The target is a nucleotidyltransferase domain-containing protein from Bacteroidales.

Target sequence: MNNNHYCKTNTMKPQKNEQFLKQIKDTVTKTDPSAKIYLFGSRARGDAREDSDWDFLILDRHSKIPLEIQRKYRYPLYEIEWETGQVISTVIVSESKWEDPVFQVTPFFENIKKEGIIL

Starting nanobody, numbered sequentially rather than by an antibody scheme: QVKLEESGGGLVQAGGSLRLSCAASGRTFSIHSMGWFRQTPGKERELVAAINLEFGDTHYADSVKGRFTISRDNAKSTVYLQMNSLKPEDTAVYYCAALISRGGYSYWGPGTQVTVSS

Folding the sequences together gives this model.
Amino acid sequence: MNNNHYCKTNTMKPQKNEQFLKQIKDTVTKTDPSAKIYLFGSRARGDAREDSDWDFLILDRHSKIPLEIQRKYRYPLYEIEWETGQVISTVIVSESKWEDPVFQVTPFFENIKKEGIIL
Amino acid sequence: QVKLEESGGGLVQAGGSLRLSCAASGRTFSIHSMGWFRQTPGKERELVAAINLEFGDTHYADSVKGRFTISRDNAKSTVYLQMNSLKPEDTAVYYCAALISRGGYSYWGPGTQVTVSS
């Protein structure tokens, strides 16, 4: 009598994905209304599987982003993970680093510009 | 596939302590987060504590903050729940759960009984 898994992946219905993304945007905006959030990765490209992670970039207004600030974004998102069964991965970057010319030549920056979807 | 096994439950007097362990086996590399839920008869499971394995961030239910601590053993894919200052209302079956990256599954263990007597 072992629970091998509880699959909580819902069907690929667009309305459910829209509700999930709205929940994510509302949660991030509640943490900091000036934050910008992008969906990227397979969910943004349109080639995700039902079990694919949800990858988000959060741009924060502070020039330095210590663990305390990172946790303010991540903690409410962890609650959404457990509520929905969806894995949420975040990359949190300061706006000043995002505007740094050295950062702007990285593959990560180029991928976000190519495929990222602002929420 | 991931398999979870809880241990460490039992009977303890109020004010006492217990330490629960959850050993994960199988494709443990894919585990994104692990957590502890508890359930009393006739009620829904409630999240007690969780840990994100990438960042080490922890989360606790308000009812256990300051009394319970979740931790991990990186070498063995094991998480622990240290339960201090136990109260009769902590009596429940405690379940370990895992969220699996790129697997789309939540895995649950069979549960371990914790009983806190007055």

All structures here are computed, so every effect on binding should be read as a prediction rather than a measurement.

The first trial makes the substitution Asn52→Tyr in the binder's CDR2, and the result is a large predicted loss. Asn52 rests against Tyr78 on a target helix, whereas the variant yields no reliable model of the complex. An aromatic ring may be too bulky for the space the small amide occupies. The starting design remains the parent sequence, the best so far and the basis for comparison.

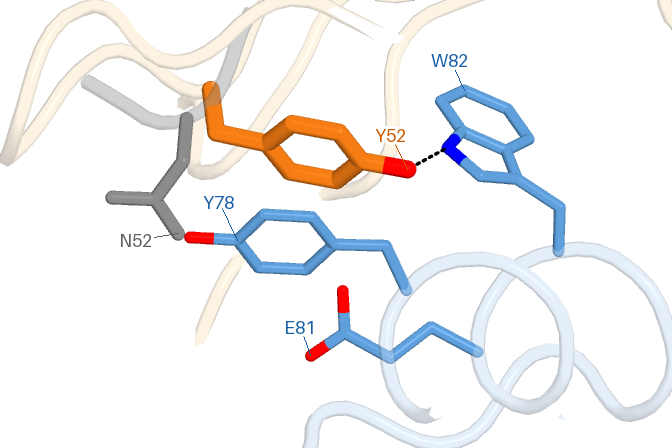
Asn52→Tyr beside Tyr78, Glu81 and Trp82, with the old side chain in gray, the new one in orange and target residues in blue. Dashes in these pictures mark polar contacts in a single prediction; the discussion ignores those that don't recur across predictions.

Trial 2 combines Asn52→His with Gly104→Ala and Tyr105→Thr in CDR3, again for a large predicted loss. In the parent, Asn52 meets the target's Tyr78, Gly104 grazes its Lys8, Thr9 and Asp51, and Tyr105 lies against its His5 and Cys7. The variant cannot be placed with confidence. Histidine puts another ring at position 52, but any of the three substitutions could be responsible.

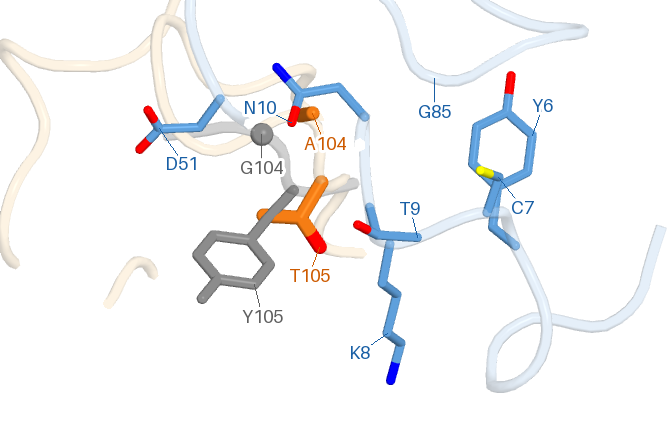
Tyr105→Thr and Gly104→Ala, with target residues Tyr6 to Asn10, Asp51 and Gly85.

In trial 3, Ser33→Ala in CDR1, Asp57→Lys in CDR2 and Gly104→Gln in CDR3 bring a steep predicted loss. No dependable binding arrangement emerges. Ser33 originally sits against the target's Trp82, and Gly104 makes only light contact. Asp57 does much more, forming a salt bridge with the target's Arg71, lying along Tyr75 and Tyr78, and hydrogen bonding to Tyr78. Turning its negative charge positive beside an arginine is a plausible cause, though it is not tested separately.

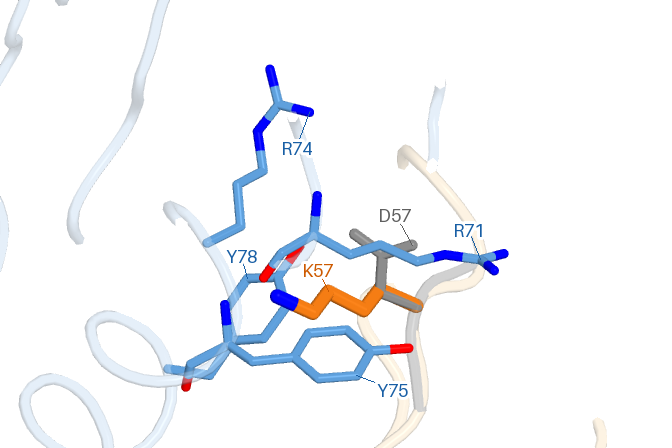
Asp57→Lys, laid onto the parent's pose, with target residues Arg71, Arg74, Tyr75 and Tyr78.

Phe55→Tyr, the CDR2 substitution of trial 4, leaves predicted binding essentially unchanged. The ring keeps its contact with the target's Arg74 and now also meets Tyr78, while the added hydroxyl allows a hydrogen bond to the backbone of Thr90. Near the target's N-terminus, the binder's Tyr107 picks up Tyr6, but Tyr105 and Tyr107 leave His5 and framework Trp108 leaves Tyr6. These shifts may offset one another, and the parent sequence is kept.

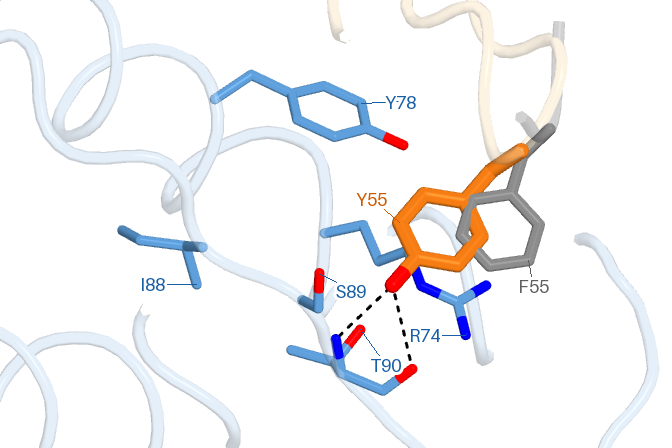
Phe55→Tyr among target residues Arg74, Tyr78, Ile88, Ser89 and Thr90.

Trial 5 tests Asp57→Pro alone and produces a large predicted loss. The model no longer settles on a credible complex. Proline can supply neither the salt bridge to the target's Arg71 nor the hydrogen bond to its Tyr78, and its ring restricts the backbone. Lost polar contacts, a distorted CDR2 or both could account for the result.

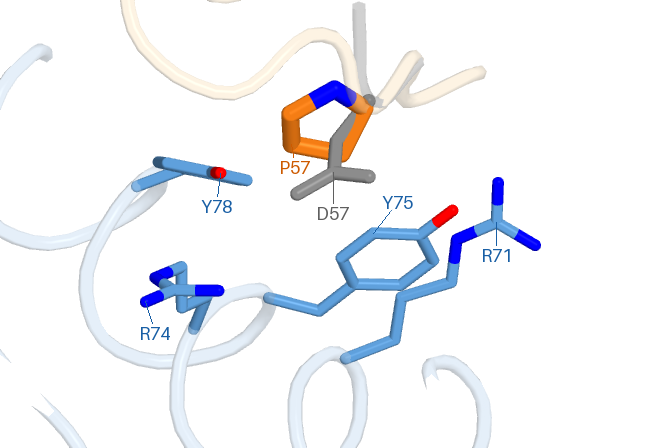
Asp57→Pro, laid onto the parent's pose, beside target residues Arg71, Arg74, Tyr75 and Tyr78.

Trial 6 pairs Ser101→Asp with Gly103→Arg in CDR3, and the predicted loss is severe. In the parent, Ser101 hydrogen bonds to the target's Asp53, and Gly103 brushes Asp51 in the same loop. The variant's position is uncertain, so the explanation is inferred: an aspartate could repel Asp53, and arginine, despite a charge that suits Asp51, may not fit where glycine does.

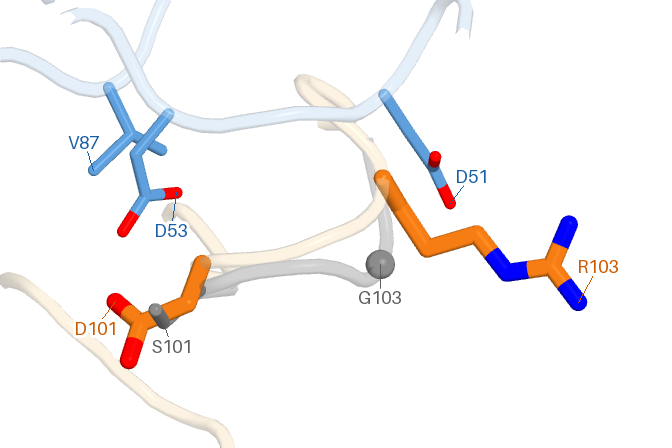
Ser101→Asp and Gly103→Arg near target residues Asp51, Asp53 and Val87.

With Asn52→Leu and Thr58→Ser in CDR2 and Ile100→Tyr in CDR3, trial 7 gives a large predicted loss. The parent's Thr58 bonds to the target's Tyr75 through its backbone, which serine could also do, and Ile100 only skims Val87. Leucine removes the polar amide beside the target's Tyr78. Another replacement of Asn52 thus accompanies an unreliable complex, although the other substitutions may contribute.

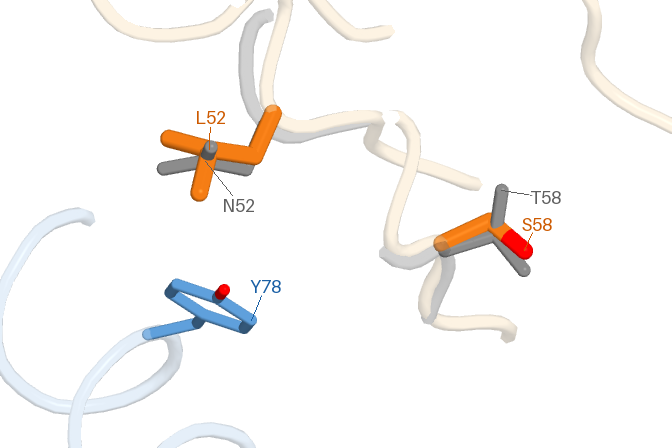
Asn52→Leu and Thr58→Ser, laid onto the parent's pose, with the target's Tyr78.

Trial 8 introduces Gly35→Ala in CDR1 together with Ala98→Arg and Ser106→Ala in CDR3, at a large predicted loss. Gly35 and Ala98 lie at the edge of contact with the target's Trp82, while Ser106 rests on its Tyr6 and shares a backbone hydrogen bond with it. No convincing arrangement is found for the variant. Enlarging small residues near the tryptophan may crowd the site or disturb the nanobody's own fold.

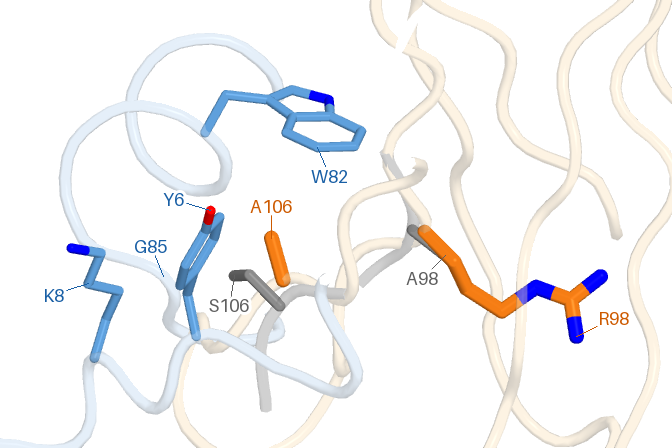
Ser106→Ala and Ala98→Arg, laid onto the parent's pose, with target residues Tyr6, Lys8, Trp82 and Gly85.

Gly103→Ser and Ser106→Asn, in trial 9, lead to a predicted loss. Serine at 103 stays at the margin of the target's Asp51. Asn106 shifts the backbone pairing from the target's Tyr6 to Cys7 and leans on Thr9, while the binder's Tyr107 gains contact with Tyr6 and Trp108 pairs with the backbone of His5. In exchange, Ser101 loses its bond to the target's Asp53, and Tyr105 and Tyr107 leave His5. Rearranging the grip on the N-terminal segment appears to bring no net benefit.

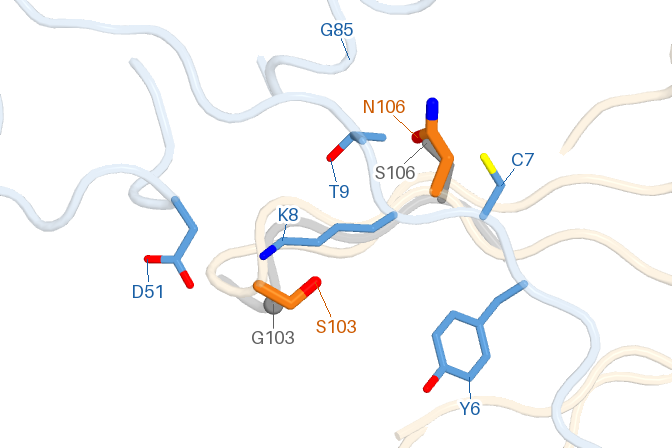
Ser106→Asn and Gly103→Ser, with target residues Tyr6 to Thr9, Asp51 and Gly85.

Trial 10 changes only Tyr105→Arg in CDR3 and yields a predicted gain. The tyrosine lies against the target's His5 and Cys7, whereas the arginine merely grazes Gly85. The binder's Ser101 also loses its bond to Asp53, and its Tyr107 leaves His5. These contacts do not explain the improvement. A positive charge may suit the acidic target surface nearby, but no salt bridge appears. This variant becomes the parent sequence.

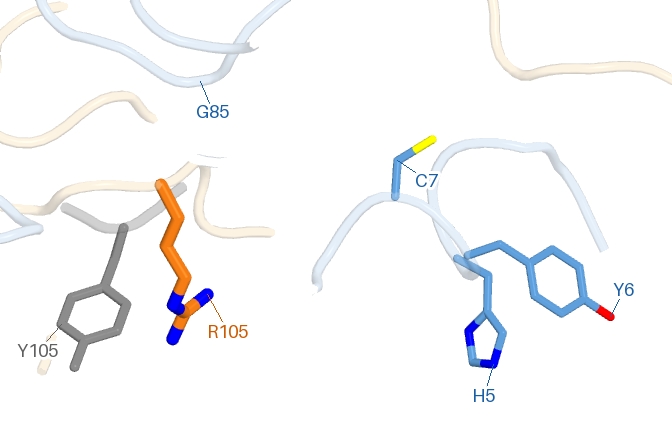
Tyr105→Arg with target residues His5, Tyr6, Cys7 and Gly85.

In trial 11, Phe55→Ile and Gly103→Glu cause a large predicted loss. Isoleucine still touches the target's Arg74, and Glu103 adds a backbone hydrogen bond with Asp51, so the contacts alone leave the loss unexplained. A branched side chain may be a poor substitute for a flat ring against arginine, and glutamate brings negative charge to an already acidic loop.

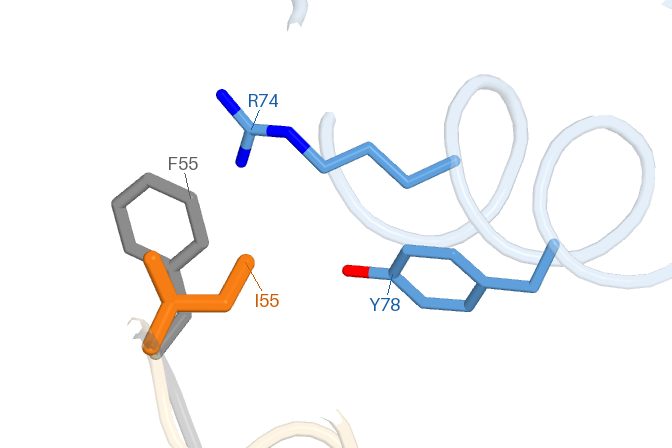
Phe55→Ile near target residues Arg74 and Tyr78, with the old binder laid onto the new pose.

Trial 12 joins Phe55→Tyr to Ser101→Thr, and the pair delivers a predicted gain. Tyr55 again spans the target's Arg74 and Tyr78 and bonds to the backbone of Thr90. Thr101, like the serine it replaces, only brushes Asp53 and Val87, and the binder's His59 stops resting on Glu79. The tyrosine supplies the visible new contacts, but it was neutral by itself in the earlier parent, so the benefit may depend on Thr101 or Arg105. Both substitutions are carried forward.

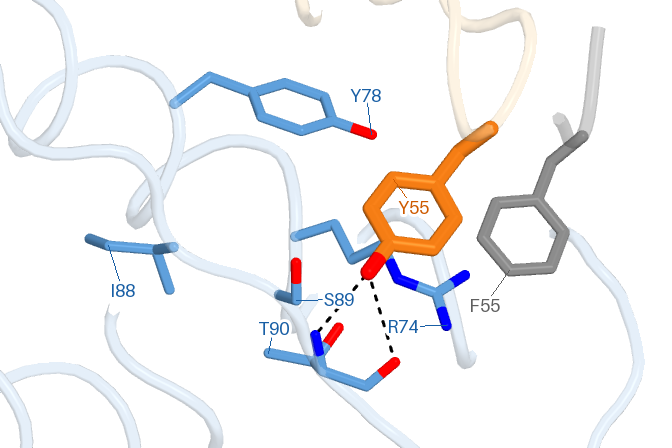
Phe55→Tyr with target residues Arg74, Tyr78 and Ile88 to Thr90.

A predicted gain also comes from Ser33→Ala, Gly104→Ala and Ser106→Lys in trial 13. Ala33 settles against the target's Trp82, which serine only grazes in the current parent. Ala104 trades glycine's backbone bond to Gln86 for contact with Asp51, and the neighboring Gly103 gains a backbone bond with that aspartate. Lys106 replaces serine's faint contacts by lying along Trp82 and hydrogen bonding to its backbone, a natural use of a long nonpolar stem tipped with an amine.

The credit cannot be divided, and all three enter the parent sequence. Both alanines appeared earlier in losing combinations, a reminder that a group's outcome need not apply to each member.

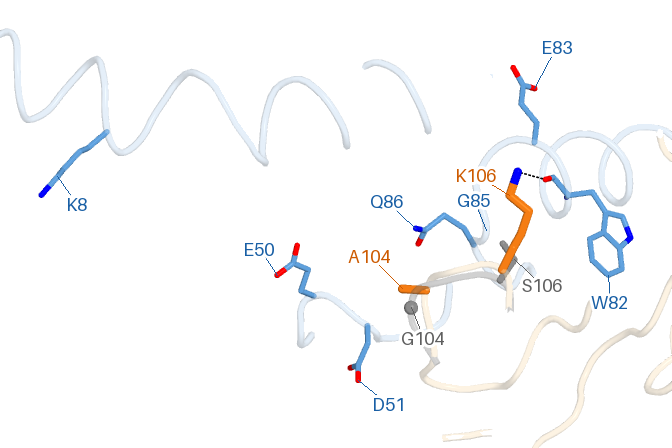
Gly104→Ala and Ser106→Lys, with target residues including Asp51, Trp82, Gly85 and Gln86.

Trial 14 makes Asn52→His and Arg105→Tyr, incurring a large predicted loss. Histidine keeps the contact with the target's Tyr78, adds Trp82 and hydrogen bonds to Glu81. Its binder neighbors pay a price, however: Glu54 loses a hydrogen bond to Ser89, and Tyr55 loses both Tyr78 and the Thr90 backbone. Tyr105 also lacks the backbone bond that Arg105 now makes with the target's Gly85. A ring at 52 may displace CDR2, but undoing the favorable arginine substitution probably matters too.

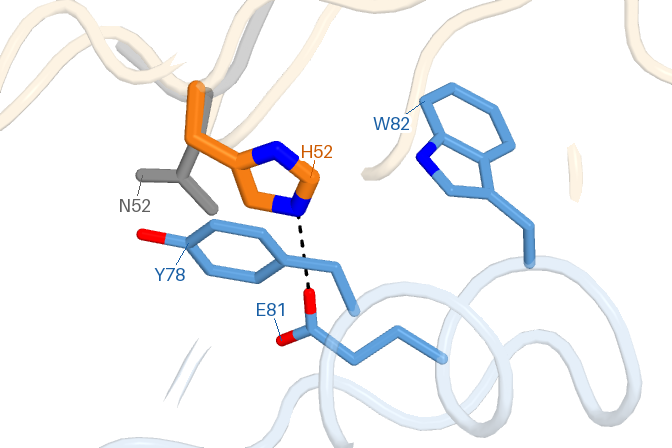
Asn52→His beside target residues Tyr78, Glu81 and Trp82.

Ala33→Trp, Arg102→Tyr and Ala104→Tyr make up trial 15, which ends in a heavy predicted loss. No trustworthy complex is obtained. The two alanines fit against the target's Trp82 and Asp51, where large rings may lack room. Arg102 bonds through its backbone to Asp53 but sits near the like-charged Arg49, and any relief from removing that repulsion is not apparent in this combination.

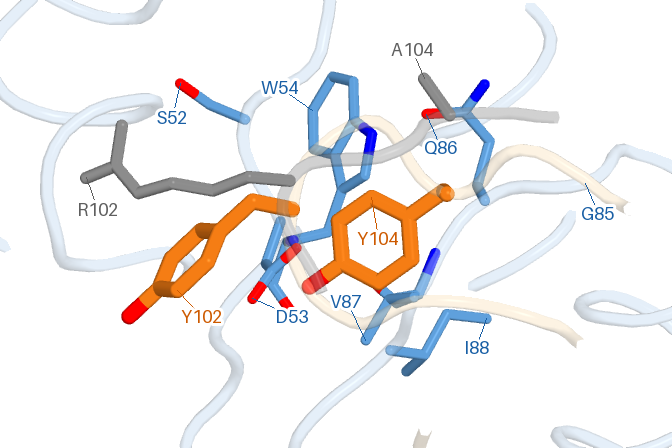
Ala104→Tyr and Arg102→Tyr, laid onto the parent's pose, with target residues Ser52 to Trp54 and Gly85 to Ile88.

Trial 16 couples His32→Lys in CDR1 with Arg102→Gly, and the predicted loss is large. Lysine turns histidine's hydrogen bond with the target's Glu81 into a salt bridge, keeps Val87 and bonds to the Ile88 backbone. Gly102 retains the bond to Asp53 without facing a like charge, and the binder's His59 regains Glu79. Yet Glu54 and Tyr55 lose the same contacts as in trial 14. Attractive local changes may be outweighed by disruption of CDR2, or by the added flexibility of glycine in CDR3.

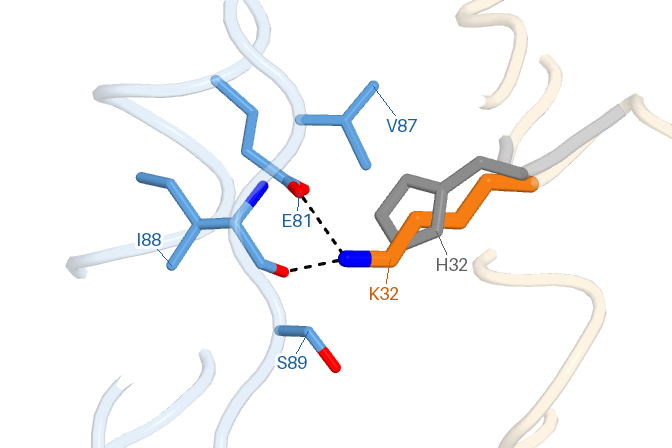
His32→Lys with target residues Glu81, Val87, Ile88 and Ser89.

For Asp57→Ser, Arg102→His and Gly103→Asn in trial 17, the outcome is a large predicted loss. The variant has no well-defined placement. Serine cannot reproduce the salt bridge to the target's Arg71, and the other substitutions alter residues whose backbones bond to its Asp53 and Asp51. The causes are entangled, but lysine, proline and serine at 57 all remove the negative charge, and all accompany large predicted losses.

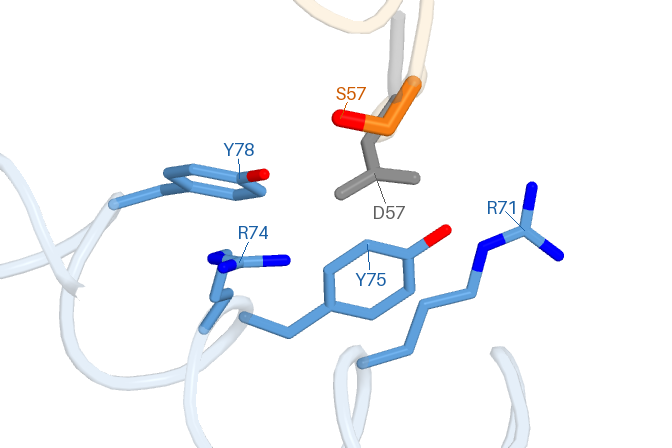
Asp57→Ser, laid onto the parent's pose, with target residues Arg71, Arg74, Tyr75 and Tyr78.

Trial 18, with Thr101→Lys and Ala104→Asn, makes no appreciable difference to predicted binding. Lysine remains at the fringe of the target's Asp53 and Val87 without forming a salt bridge, and asparagine rests on Asp51 as alanine does. Both positions seem to tolerate these polar replacements, and the parent sequence stands.

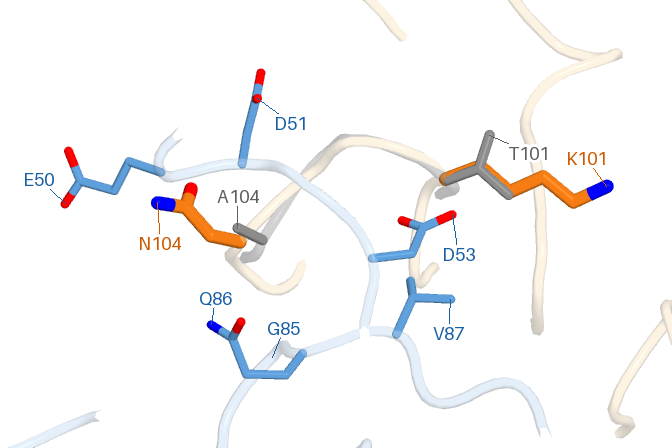
Ala104→Asn and Thr101→Lys among target residues including Asp51, Asp53, Gln86 and Val87.

Ala104→Leu on its own, in trial 19, results in a predicted loss. Leucine reaches the target's Glu50 as well as Asp51, but the flanking binder residues lose their backbone bonds, Gly103 with Asp51 and Arg105 with Gly85. Since the similarly sized asparagine is tolerated in trial 18, the difficulty may be hydrophobic bulk against an acidic loop rather than size alone.

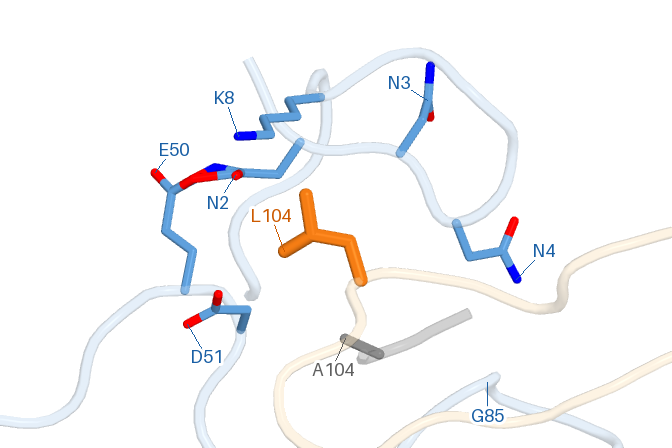
Ala104→Leu with target residues including Lys8, Glu50, Asp51 and Gly85.

The best design overall is the one from trial 13, carrying Ser33→Ala, Phe55→Tyr, Ser101→Thr, Gly104→Ala, Tyr105→Arg and Ser106→Lys. It shows a large predicted gain over the start, and its interface is modeled with confidence.

Final sequence: QVKLEESGGGLVQAGGSLRLSCAASGRTFSIHAMGWFRQTPGKERELVAAINLEYGDTHYADSVKGRFTISRDNAKSTVYLQMNSLKPEDTAVYYCAALITRGARKYWGPGTQVTVSS

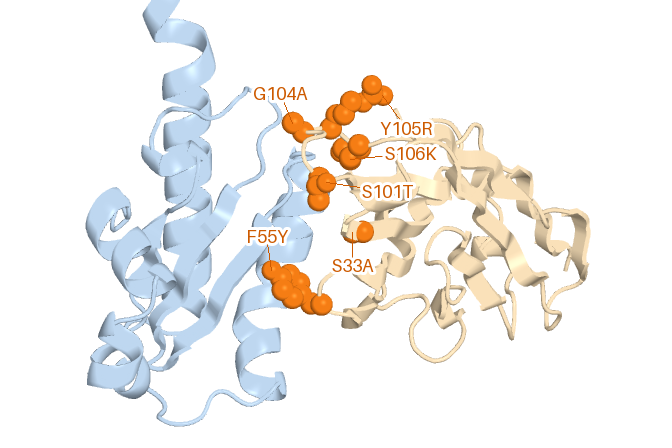
The whole final complex, with the target in pale blue, the binder in pale orange and the side chains that differ from the start as orange spheres.

The predictions favor a binder centered on the target's helical surface from Arg71 to Trp82. Trp82 is surrounded by the binder's Ala33, Ala50, Ala97, Leu99, framework Phe37 and the stem of Lys106, an enclosure in which small residues appear to leave room for the ring. His32 engages the target's Glu81 and Val87. In CDR2, the preferred side chains are an aspartate at 57 for Arg71 and Tyr78, an asparagine at 52 against Tyr78, and an aromatic ring at 55 against Arg74. Tyr55 and Glu54 extend the hydrogen bonding to the target's Thr90 and Ser89.

In CDR3, the models favor backbone bonds from positions 102, 103 and 105 to the target's Asp53, Asp51 and Gly85. These go with glycine at 103, alanine or asparagine at 104 and arginine at 105, while 101 accepts threonine or lysine. The starting contacts with the target's N-terminal segment seem dispensable.

The predictions argue against replacing Asn52 or Asp57 and against leucine at 104. With less certainty, because these were tested only in combination, they also discourage replacing Arg102, adding bulk at 33, 35 or 98, and placing acidic side chains near the target's Asp51 and Asp53. A new contact is not enough to expect a gain, particularly when it comes at the cost of its neighbors' hydrogen bonds.